# Fitting a nanobody to a MobA/VirD2-like nuclease domain

A surface that mixes main-chain groups, amide side chains and small nonpolar patches poses a double problem. A binder must cover the nonpolar parts while replacing the hydrogen bonds that the polar parts lose when water is displaced. The site considered here, on a MobA/VirD2-like nuclease domain-containing protein from Oscillospiraceae, was of this kind, with a glycine-rich strand and its adjoining loop near a glutamine-bearing helix.

Target sequence: MRDYYHSIKEKGKIKSIQEMRTMSTYKVFGYQEHHKFYDENAYWDATHYITNPQKAVYTGGCNLTSLDTASKETEETAESFGKNSGKRIRHSELSFSREEGVTAEQANQFAQAIIQHYAPEYQIMYAVHDNTENVHIHFVMNQISYVDGHRYQGKKKDYYDFMRHIGAVTHLPVIPVRS

Starting nanobody sequence: EVQLVESGGGLVQPGGSLRLSCAASGRFLNINNMAWYRQAPGKGRELVAGIDSDGDTGYADSVKGRFTISRDNAKNTLYLQMNSLRPEDTAVYYCAANNSFFGGINWGFEGLFPYWGQGTLVTVSS

Structure prediction before any mutation:
Amino acid sequence: MRDYYHSIKEKGKIKSIQEMRTMSTYKVFGYQEHHKFYDENAYWDATHYITNPQKAVYTGGCNLTSLDTASKETEETAESFGKNSGKRIRHSELSFSREEGVTAEQANQFAQAIIQHYAPEYQIMYAVHDNTENVHIHFVMNQISYVDGHRYQGKKKDYYDFMRHIGAVTHLPVIPVRS
Amino acid sequence: EVQLVESGGGLVQPGGSLRLSCAASGRFLNINNMAWYRQAPGKGRELVAGIDSDGDTGYADSVKGRFTISRDNAKNTLYLQMNSLRPEDTAVYYCAANNSFFGGINWGFEGLFPYWGQGTLVTVSS
């Protein structure tokens, strides 16, 4: 965390704490009281939540055939490795601040490139929501790799590597938010 | 997990033709988008042409009318027919691919492609 903030500060992207409040944020959802990510319904629930046609203006994904088949493909991949327990998917969100002026169309272009970070090992899909003041990109990723069935561990290095990737794609600083 | 292997490069005279191939292989082949890029000595890598799984294409202006991208989905093979070759077409040609679905694509955005071949050299000279 400290090394990440030091890196973005050295590049002149952050000059004050007030500037940090007007920046993009990245959040991983961990709703323990909801339990929706820890059972077989998680694939359907997360996928359909983010692709709700009343909110989602753009969708896409990688290592998946289509929007309509995404939840089943994700589930079948995990089942093919015998991984029918534990956390099933990782749900995260990139939120652009109003001050950054990112449009839904720009966010869609960013999302298309951002998901490629995980493409070598994971199935991941996204949906762009533009129904609030801030444009958001939601990501739903299989916790199980299609390559060899290993579980995504979510270690600090991996977390900040992804945030650096987001920064490289968008040319905007990204501030982590705990959920 | 996708492997891309280019072939068909070589030495050709100006005005000549070459056909490049790129064979895709791997355990989880669901390749939606493929593209040819090239890199001349001392220059950055640039788009040549792209094609999606439906056969919709995009071309760099410098090759329009001379190059034709095509693919054989059954063989997971990408082709580039290069006609009327010029010395400025001299470059290493790379195959790129992704397994993504989405509306609209900016073919020139290298960040869309996690999979790349090792390249095949095309030299156009007398």

All structures and outcomes were computed, and none was confirmed by experiment. Residues are numbered sequentially along each chain, without an antibody numbering scheme.

In the starting model, the binder's third complementarity-determining region (CDR3) supplied most of the interface. Its residues 99 to 101 lay along the target strand and loop from G60 to L67, and later residues met the target helix around Q112 and Q116. From CDR1, binder F28 reached target Y146 and V147. Each mutant was made from the running best and compared with it.

## 1. F109->N and G111->L

In CDR3, F109 rested against target A113, while G111 only grazed target A113 and Q116. With both substituted, predicted affinity rose, and the mutant became the running best.

N109 kept only faint contact with target Q109 and A113, but L111 reached target V169. Binder P114 lost its packing against target A119. The new aliphatic contact plausibly outweighed the losses, although neither substitution was tested alone.

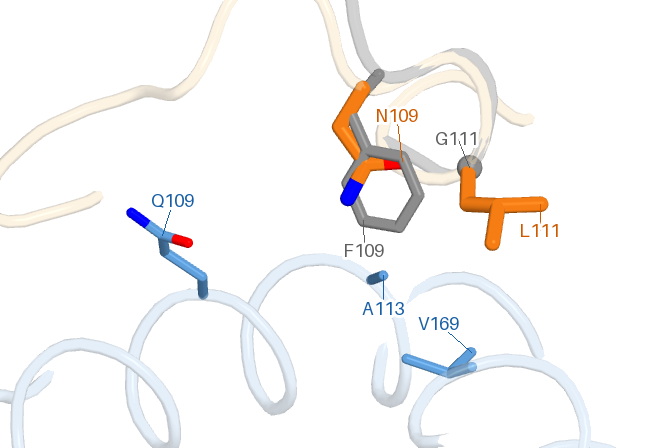
F109->N and G111->L near target Q109, A113 and V169, with old side chains gray, new ones orange and target residues blue. Here and below, any dashes link polar atoms that lie close in one sampled model; the text follows the consensus of the predictions, so the two can differ.

## 2. S100->F

Binder S100 sat against target C62 and hydrogen-bonded to target Q116. Phenylalanine here was predicted to be severely damaging and was not kept.

The mutant could not be placed on the target with confidence. The ring removed a hydrogen-bonding hydroxyl and was probably too large for the space between strand and helix.

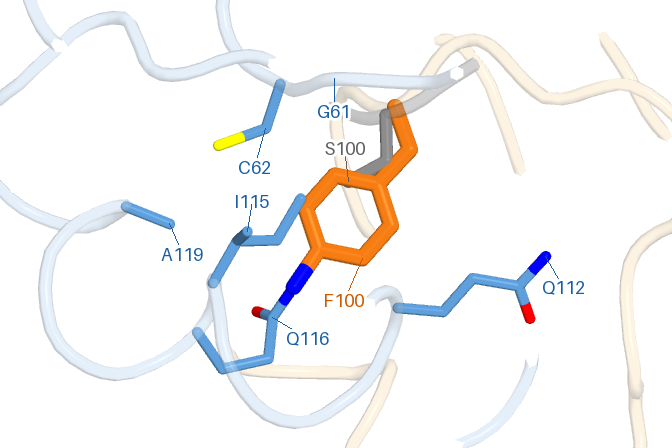
S100->F with target G61, C62, Q112, I115, Q116 and A119.

## 3. G103->S and L112->D

Binder G103 brushed target T59, and binder L112 lay against target Q112 and A113. The pair of substitutions was predicted to be tolerated, with no clear gain, so the running best stood.

S103 formed hydrogen bonds to the main chain of target T59. D112 still met target Q112, bonded to the backbone of target A113, and used its own backbone to bond to target Q116. These polar contacts may only have repaid the cost of stripping water from the groups involved.

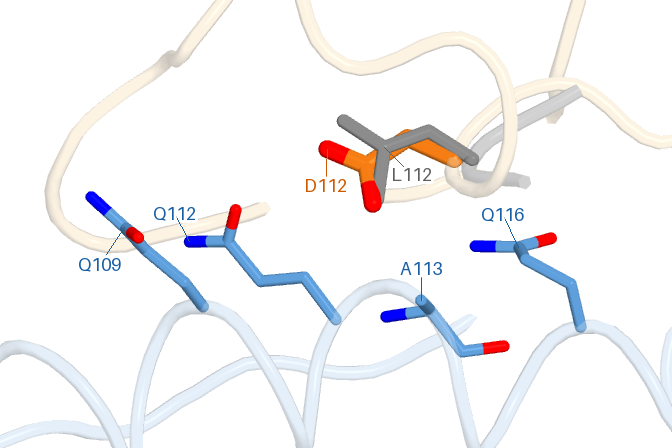
L112->D beside target Q109, Q112, A113 and Q116.

## 4. S100->N

The binder serine that contacted target C62 and Q116 was exchanged for asparagine. This mutant was predicted to bind more weakly and was set aside.

N100 made a main-chain hydrogen bond with target N63, while binder N99 lost its equivalent bond. Binder F101 lost its packing against target G60 and its backbone bond with G61. New contacts from binder R27 and N99 to target V147 and Y146, respectively, did not compensate. Even a modestly larger side chain apparently shifted the loop along the strand.

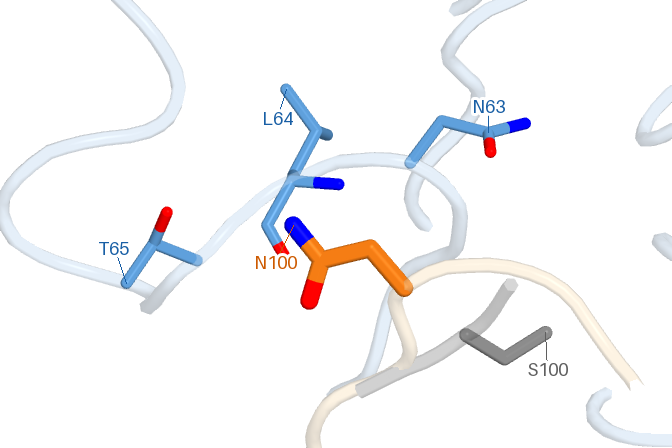
S100->N near target N63, L64 and T65, with the old binder laid onto the new pose.

## 5. N99->L and P114->Y

Binder N99 hydrogen-bonded to target N63 through both backbone and side chain, and binder P114 leaned on target Q116. The double mutant was far inferior by the score and was discarded.

No reliable complex emerged. Leucine could not reproduce the amide's hydrogen bonding, and tyrosine replaced a compact, rigid residue with a bulky one. Either change, or both, could have been responsible.

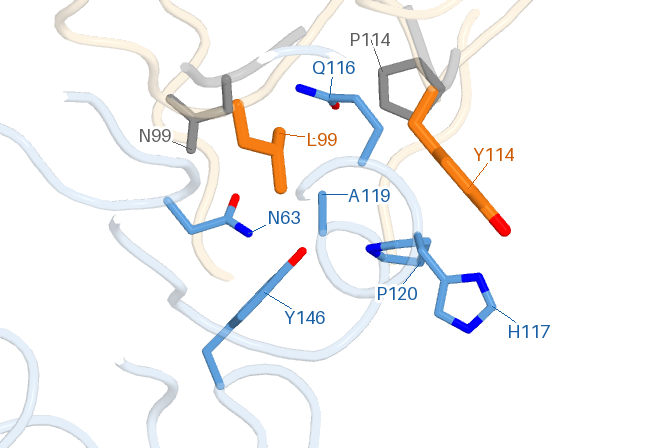
N99->L and P114->Y with target N63, Q116, H117, A119, P120 and Y146.

## 6. N98->D

Near the start of CDR3, N98 made only marginal contact with target Q116. On its conversion to aspartate, predicted affinity fell sharply, and asparagine was retained.

The model gave no dependable binding mode, and so light a contact hardly explained the loss. Because the two residues are almost the same size, the new charge or the loss of a hydrogen-bond donor may have disturbed the loop.

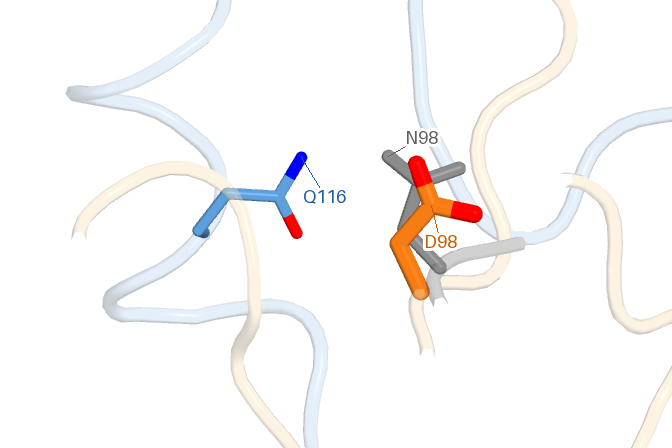
N98->D next to target Q116.

## 7. L112->R

Binder L112, in contact with target Q112 and A113, was changed to arginine. The mutant was predicted to bind far more weakly and was dropped.

Its position on the target was uncertain. Since aspartate had been accommodated in mutant 3, a simple need for a nonpolar residue was unlikely. Arginine's length or positive charge, so close to the helix, was the more probable cause.

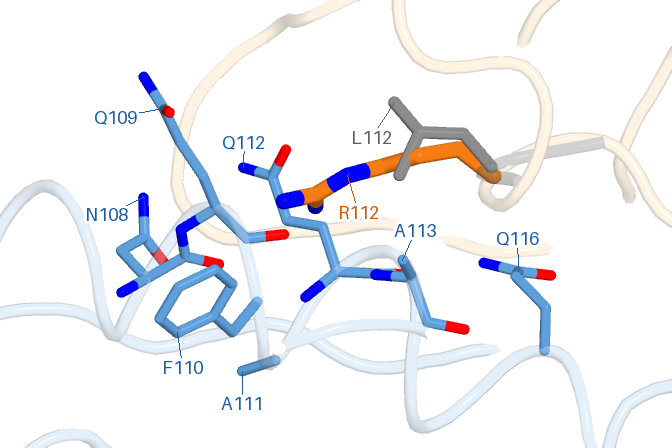
L112->R laid onto the earlier design's pose, beside target N108 through A113 and Q116.

## 8. F28->V

In the running best, F28 of CDR1 lay against target Y146. Valine in its place was inferior by the score, so phenylalanine stayed.

V28 had no persistent target contact, and binder N99 lost its side-chain hydrogen bond to target N63, although binder R27 gained contact with target V147. The short, branched side chain presumably could not span the gap that the ring had bridged.

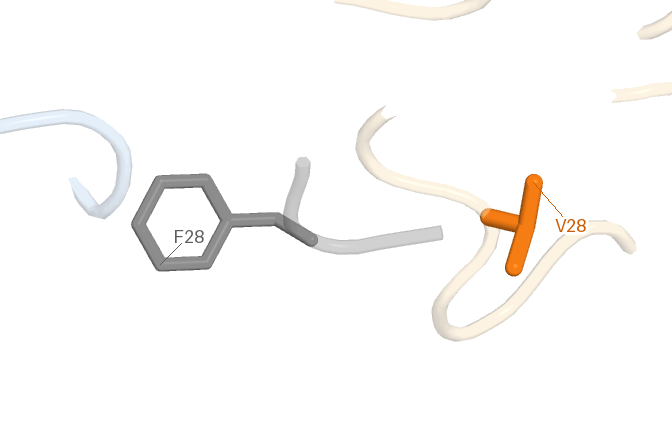
F28->V with the old binder laid onto the new pose and no target residue close enough to draw.

## 9. G104->S

Binder G104 hydrogen-bonded through its backbone to target Q112. Serine was predicted to be advantageous and entered the running best.

S104 made the same bond, so the contacts did not explain the gain. One possibility was that serine, being less flexible than glycine, helped hold the loop in its bound shape.

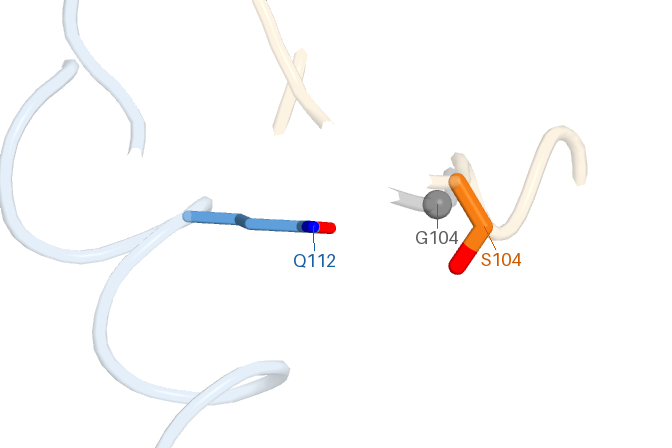
G104->S beside target Q112.

## 10. I105->K

The neighboring binder residue, I105, only skimmed target Q112. Predicted affinity fell when it became lysine, and the substitution was not carried forward.

K105 found no lasting partner. Binder S104 lost its bond to target Q112, and binder F102 lost contact with target I115. Isoleucine may therefore have supported the loop conformation that positioned its neighbors.

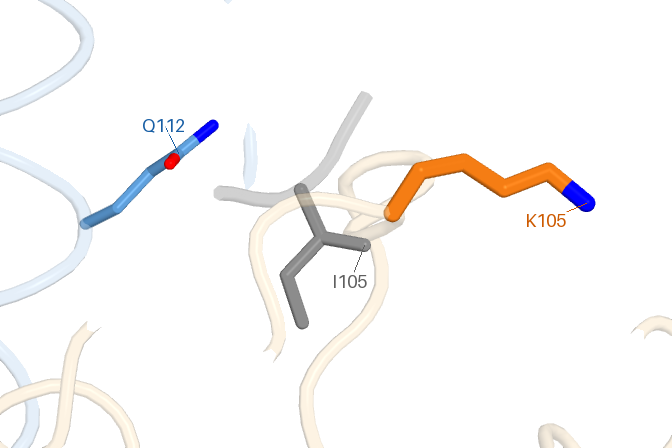
I105->K near target Q112.

## 11. N99->M and L112->F

Binder N99 was packed against and hydrogen-bonded to target N63, while binder L112 touched target Q112 and A113. Together, the substitutions were predicted to be highly damaging, leaving the running best unchanged.

No trustworthy arrangement was obtained. As in mutant 5, a nonpolar residue had replaced the amide at 99, and as in mutant 7, position 112 had grown. The two effects could not be separated.

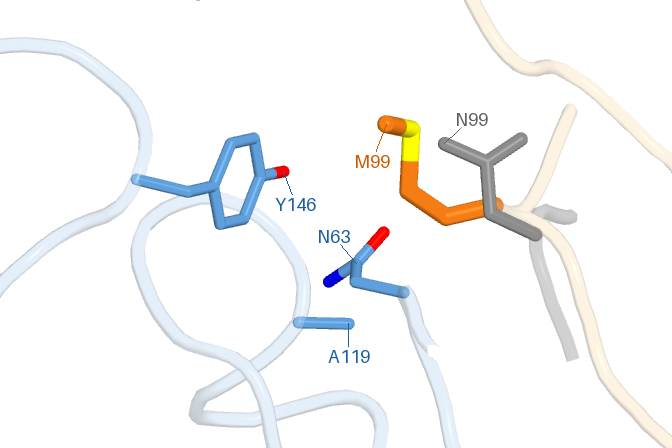
N99->M with target N63, A119 and Y146.

## 12. N106->Y

Binder N106 lay just within reach of target Q109 and Q112. The tyrosine mutant was predicted to bind more tightly and became the running best.

Y106 lay across target N108, Q109 and Q112, and its backbone bonded to Q112. The broad ring probably covered helix surface that asparagine could not. Elsewhere, binder R27, F101 and L111 gained contact with target Y146, T65 and A168, respectively. Binder F28 and L112 parted from target V147 and A113, and binder N99 lost its side-chain bond to target N63.

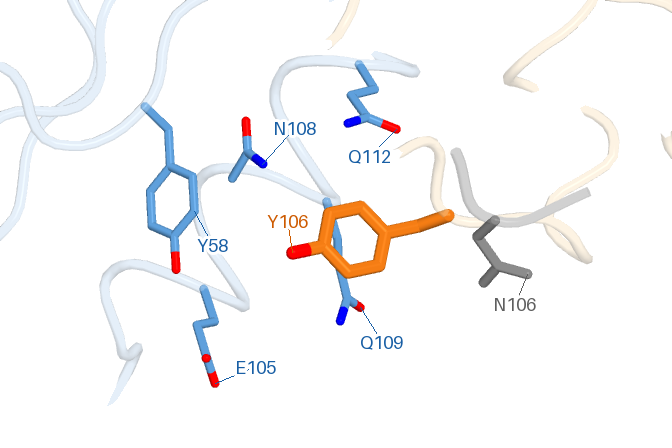
N106->Y with target Y58, E105, N108, Q109 and Q112.

## 13. L29->T

L29 in CDR1 had no consistent contact with the target. With threonine there, predicted affinity was essentially unchanged, and leucine remained in the running best.

T29 did touch target N63, but this peripheral contact seemed to add little.

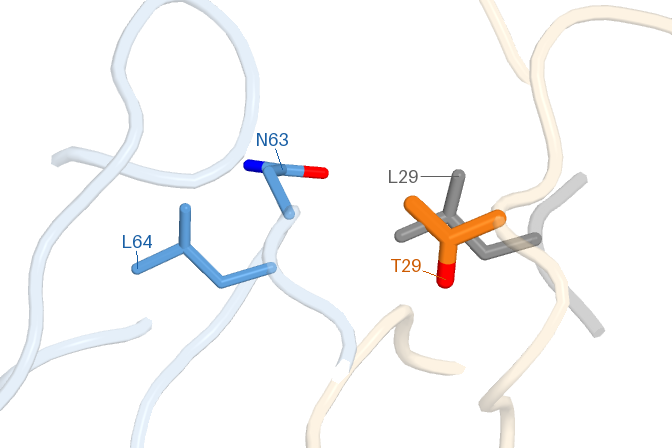
L29->T near target N63 and L64.

## 14. Y106->N and L112->V

Binder Y106 covered target N108, Q109 and Q112, and binder L112 also met target Q112. Restoring asparagine while shortening the leucine gave a mutant inferior by the score, and neither substitution was kept.

N106 retained the backbone bond to target Q112 but not the ring's packing. V112 touched target Q112 and A113 and bonded through its backbone to target Q116. Several contact changes from mutant 12 were reversed, including the approach of binder L111 to target A168. This suggested that losing tyrosine mattered, although valine's own effect was not isolated.

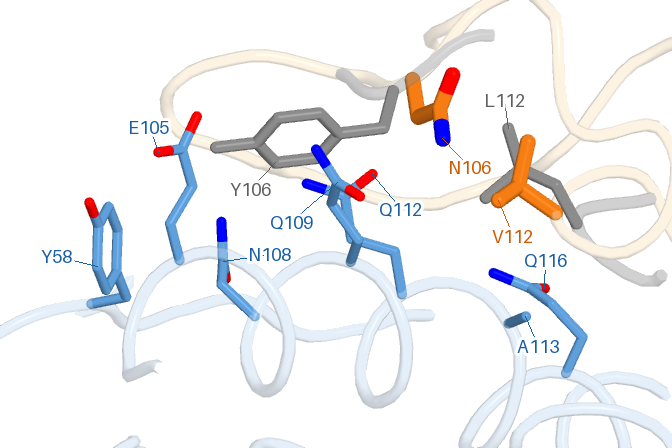
Y106->N and L112->V with target Y58, E105, N108, Q109, Q112, A113 and Q116.

## 15. F101->T

Binder F101 nestled against target G60, G61 and L64 through L67, with a main-chain hydrogen bond to G61. Predicted affinity fell steeply with threonine, and the running best stood.

T101 kept that bond and added others to the backbone of target G61 and L64, but packed only against L64. Binder F102 gained contacts with the strand and left target Q112, while binder S100 left target C62. The added hydrogen bonds apparently could not replace the surface buried by the ring.

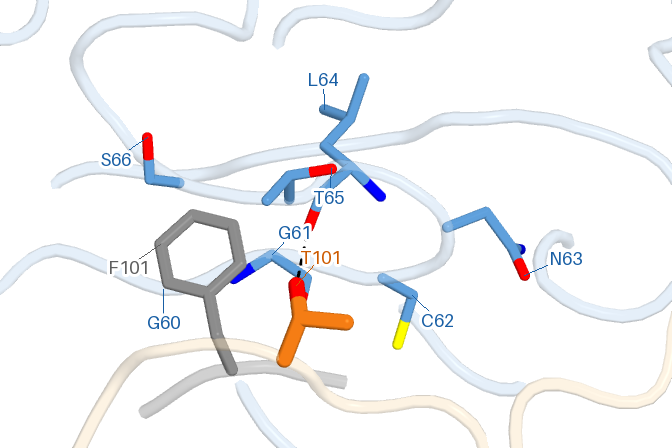
F101->T beside target G60 through S66.

## 16. F101->N and F102->Y

Binder F101 lay against the target strand and loop, and binder F102 against target Q112, I115 and Y126. This mutant was predicted to bind much more weakly and was not adopted.

The complex could not be modeled with confidence. Removing the ring at 101 was a likely cause, given mutant 15, but the added hydroxyl at 102 might also have been hard to accommodate.

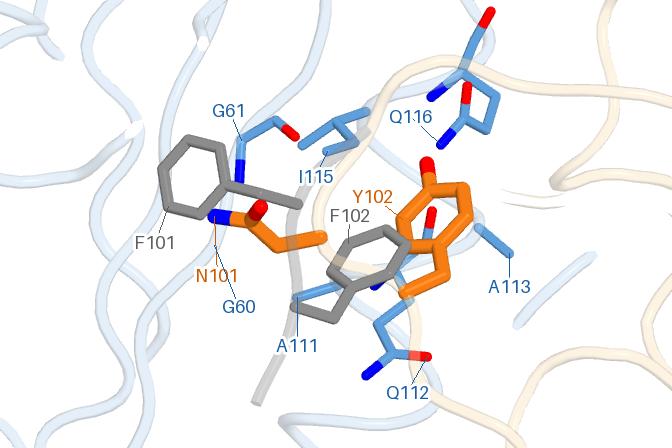
F101->N and F102->Y laid onto the earlier design's pose, near target G60, G61, Q112, I115 and Q116.

## What the predictions favored

The overall best design was mutant 12, which carried F109->N, G111->L, G104->S and N106->Y. It was far superior to the start by the score, and its interface was predicted with confidence.

Final sequence: EVQLVESGGGLVQPGGSLRLSCAASGRFLNINNMAWYRQAPGKGRELVAGIDSDGDTGYADSVKGRFTISRDNAKNTLYLQMNSLRPEDTAVYYCAANNSFFGSIYWGNELLFPYWGQGTLVTVSS

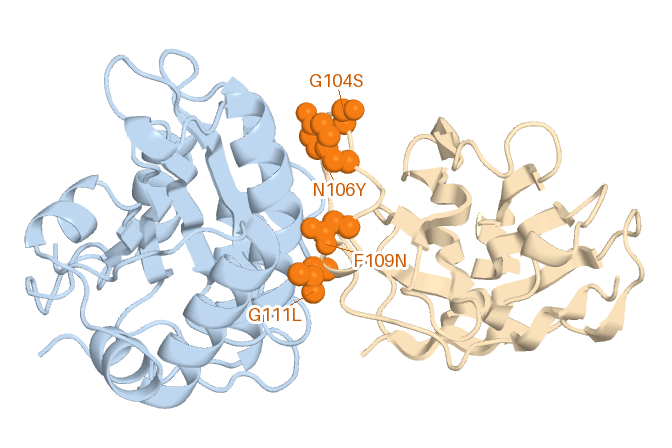
The final complex, with the target pale blue, the binder pale orange and side chains that differ from the start as orange spheres.

Along the target strand and loop, the predictions favored main-chain pairing by binder N99 and F101, a small serine at 100 and an aromatic ring at 101. Around target Q112, they favored serine at binder position 104, isoleucine at 105 and tyrosine at 106, with binder F102 packed alongside. Binder L111, introduced together with N109, extended the nonpolar contact to target A168 and V169. In CDR1, phenylalanine was preferred to valine at 28.

The predictions argued against larger residues at binder position 100, small polar ones at 101, aspartate at 98, lysine at 105 and arginine at 112. Nonpolar replacements for N99 were also suspect, though tested only in pairs. Overall, they favored covering more target surface while preserving the fit of CDR3 along the strand, and additional hydrogen bonds alone did not ensure a predicted gain.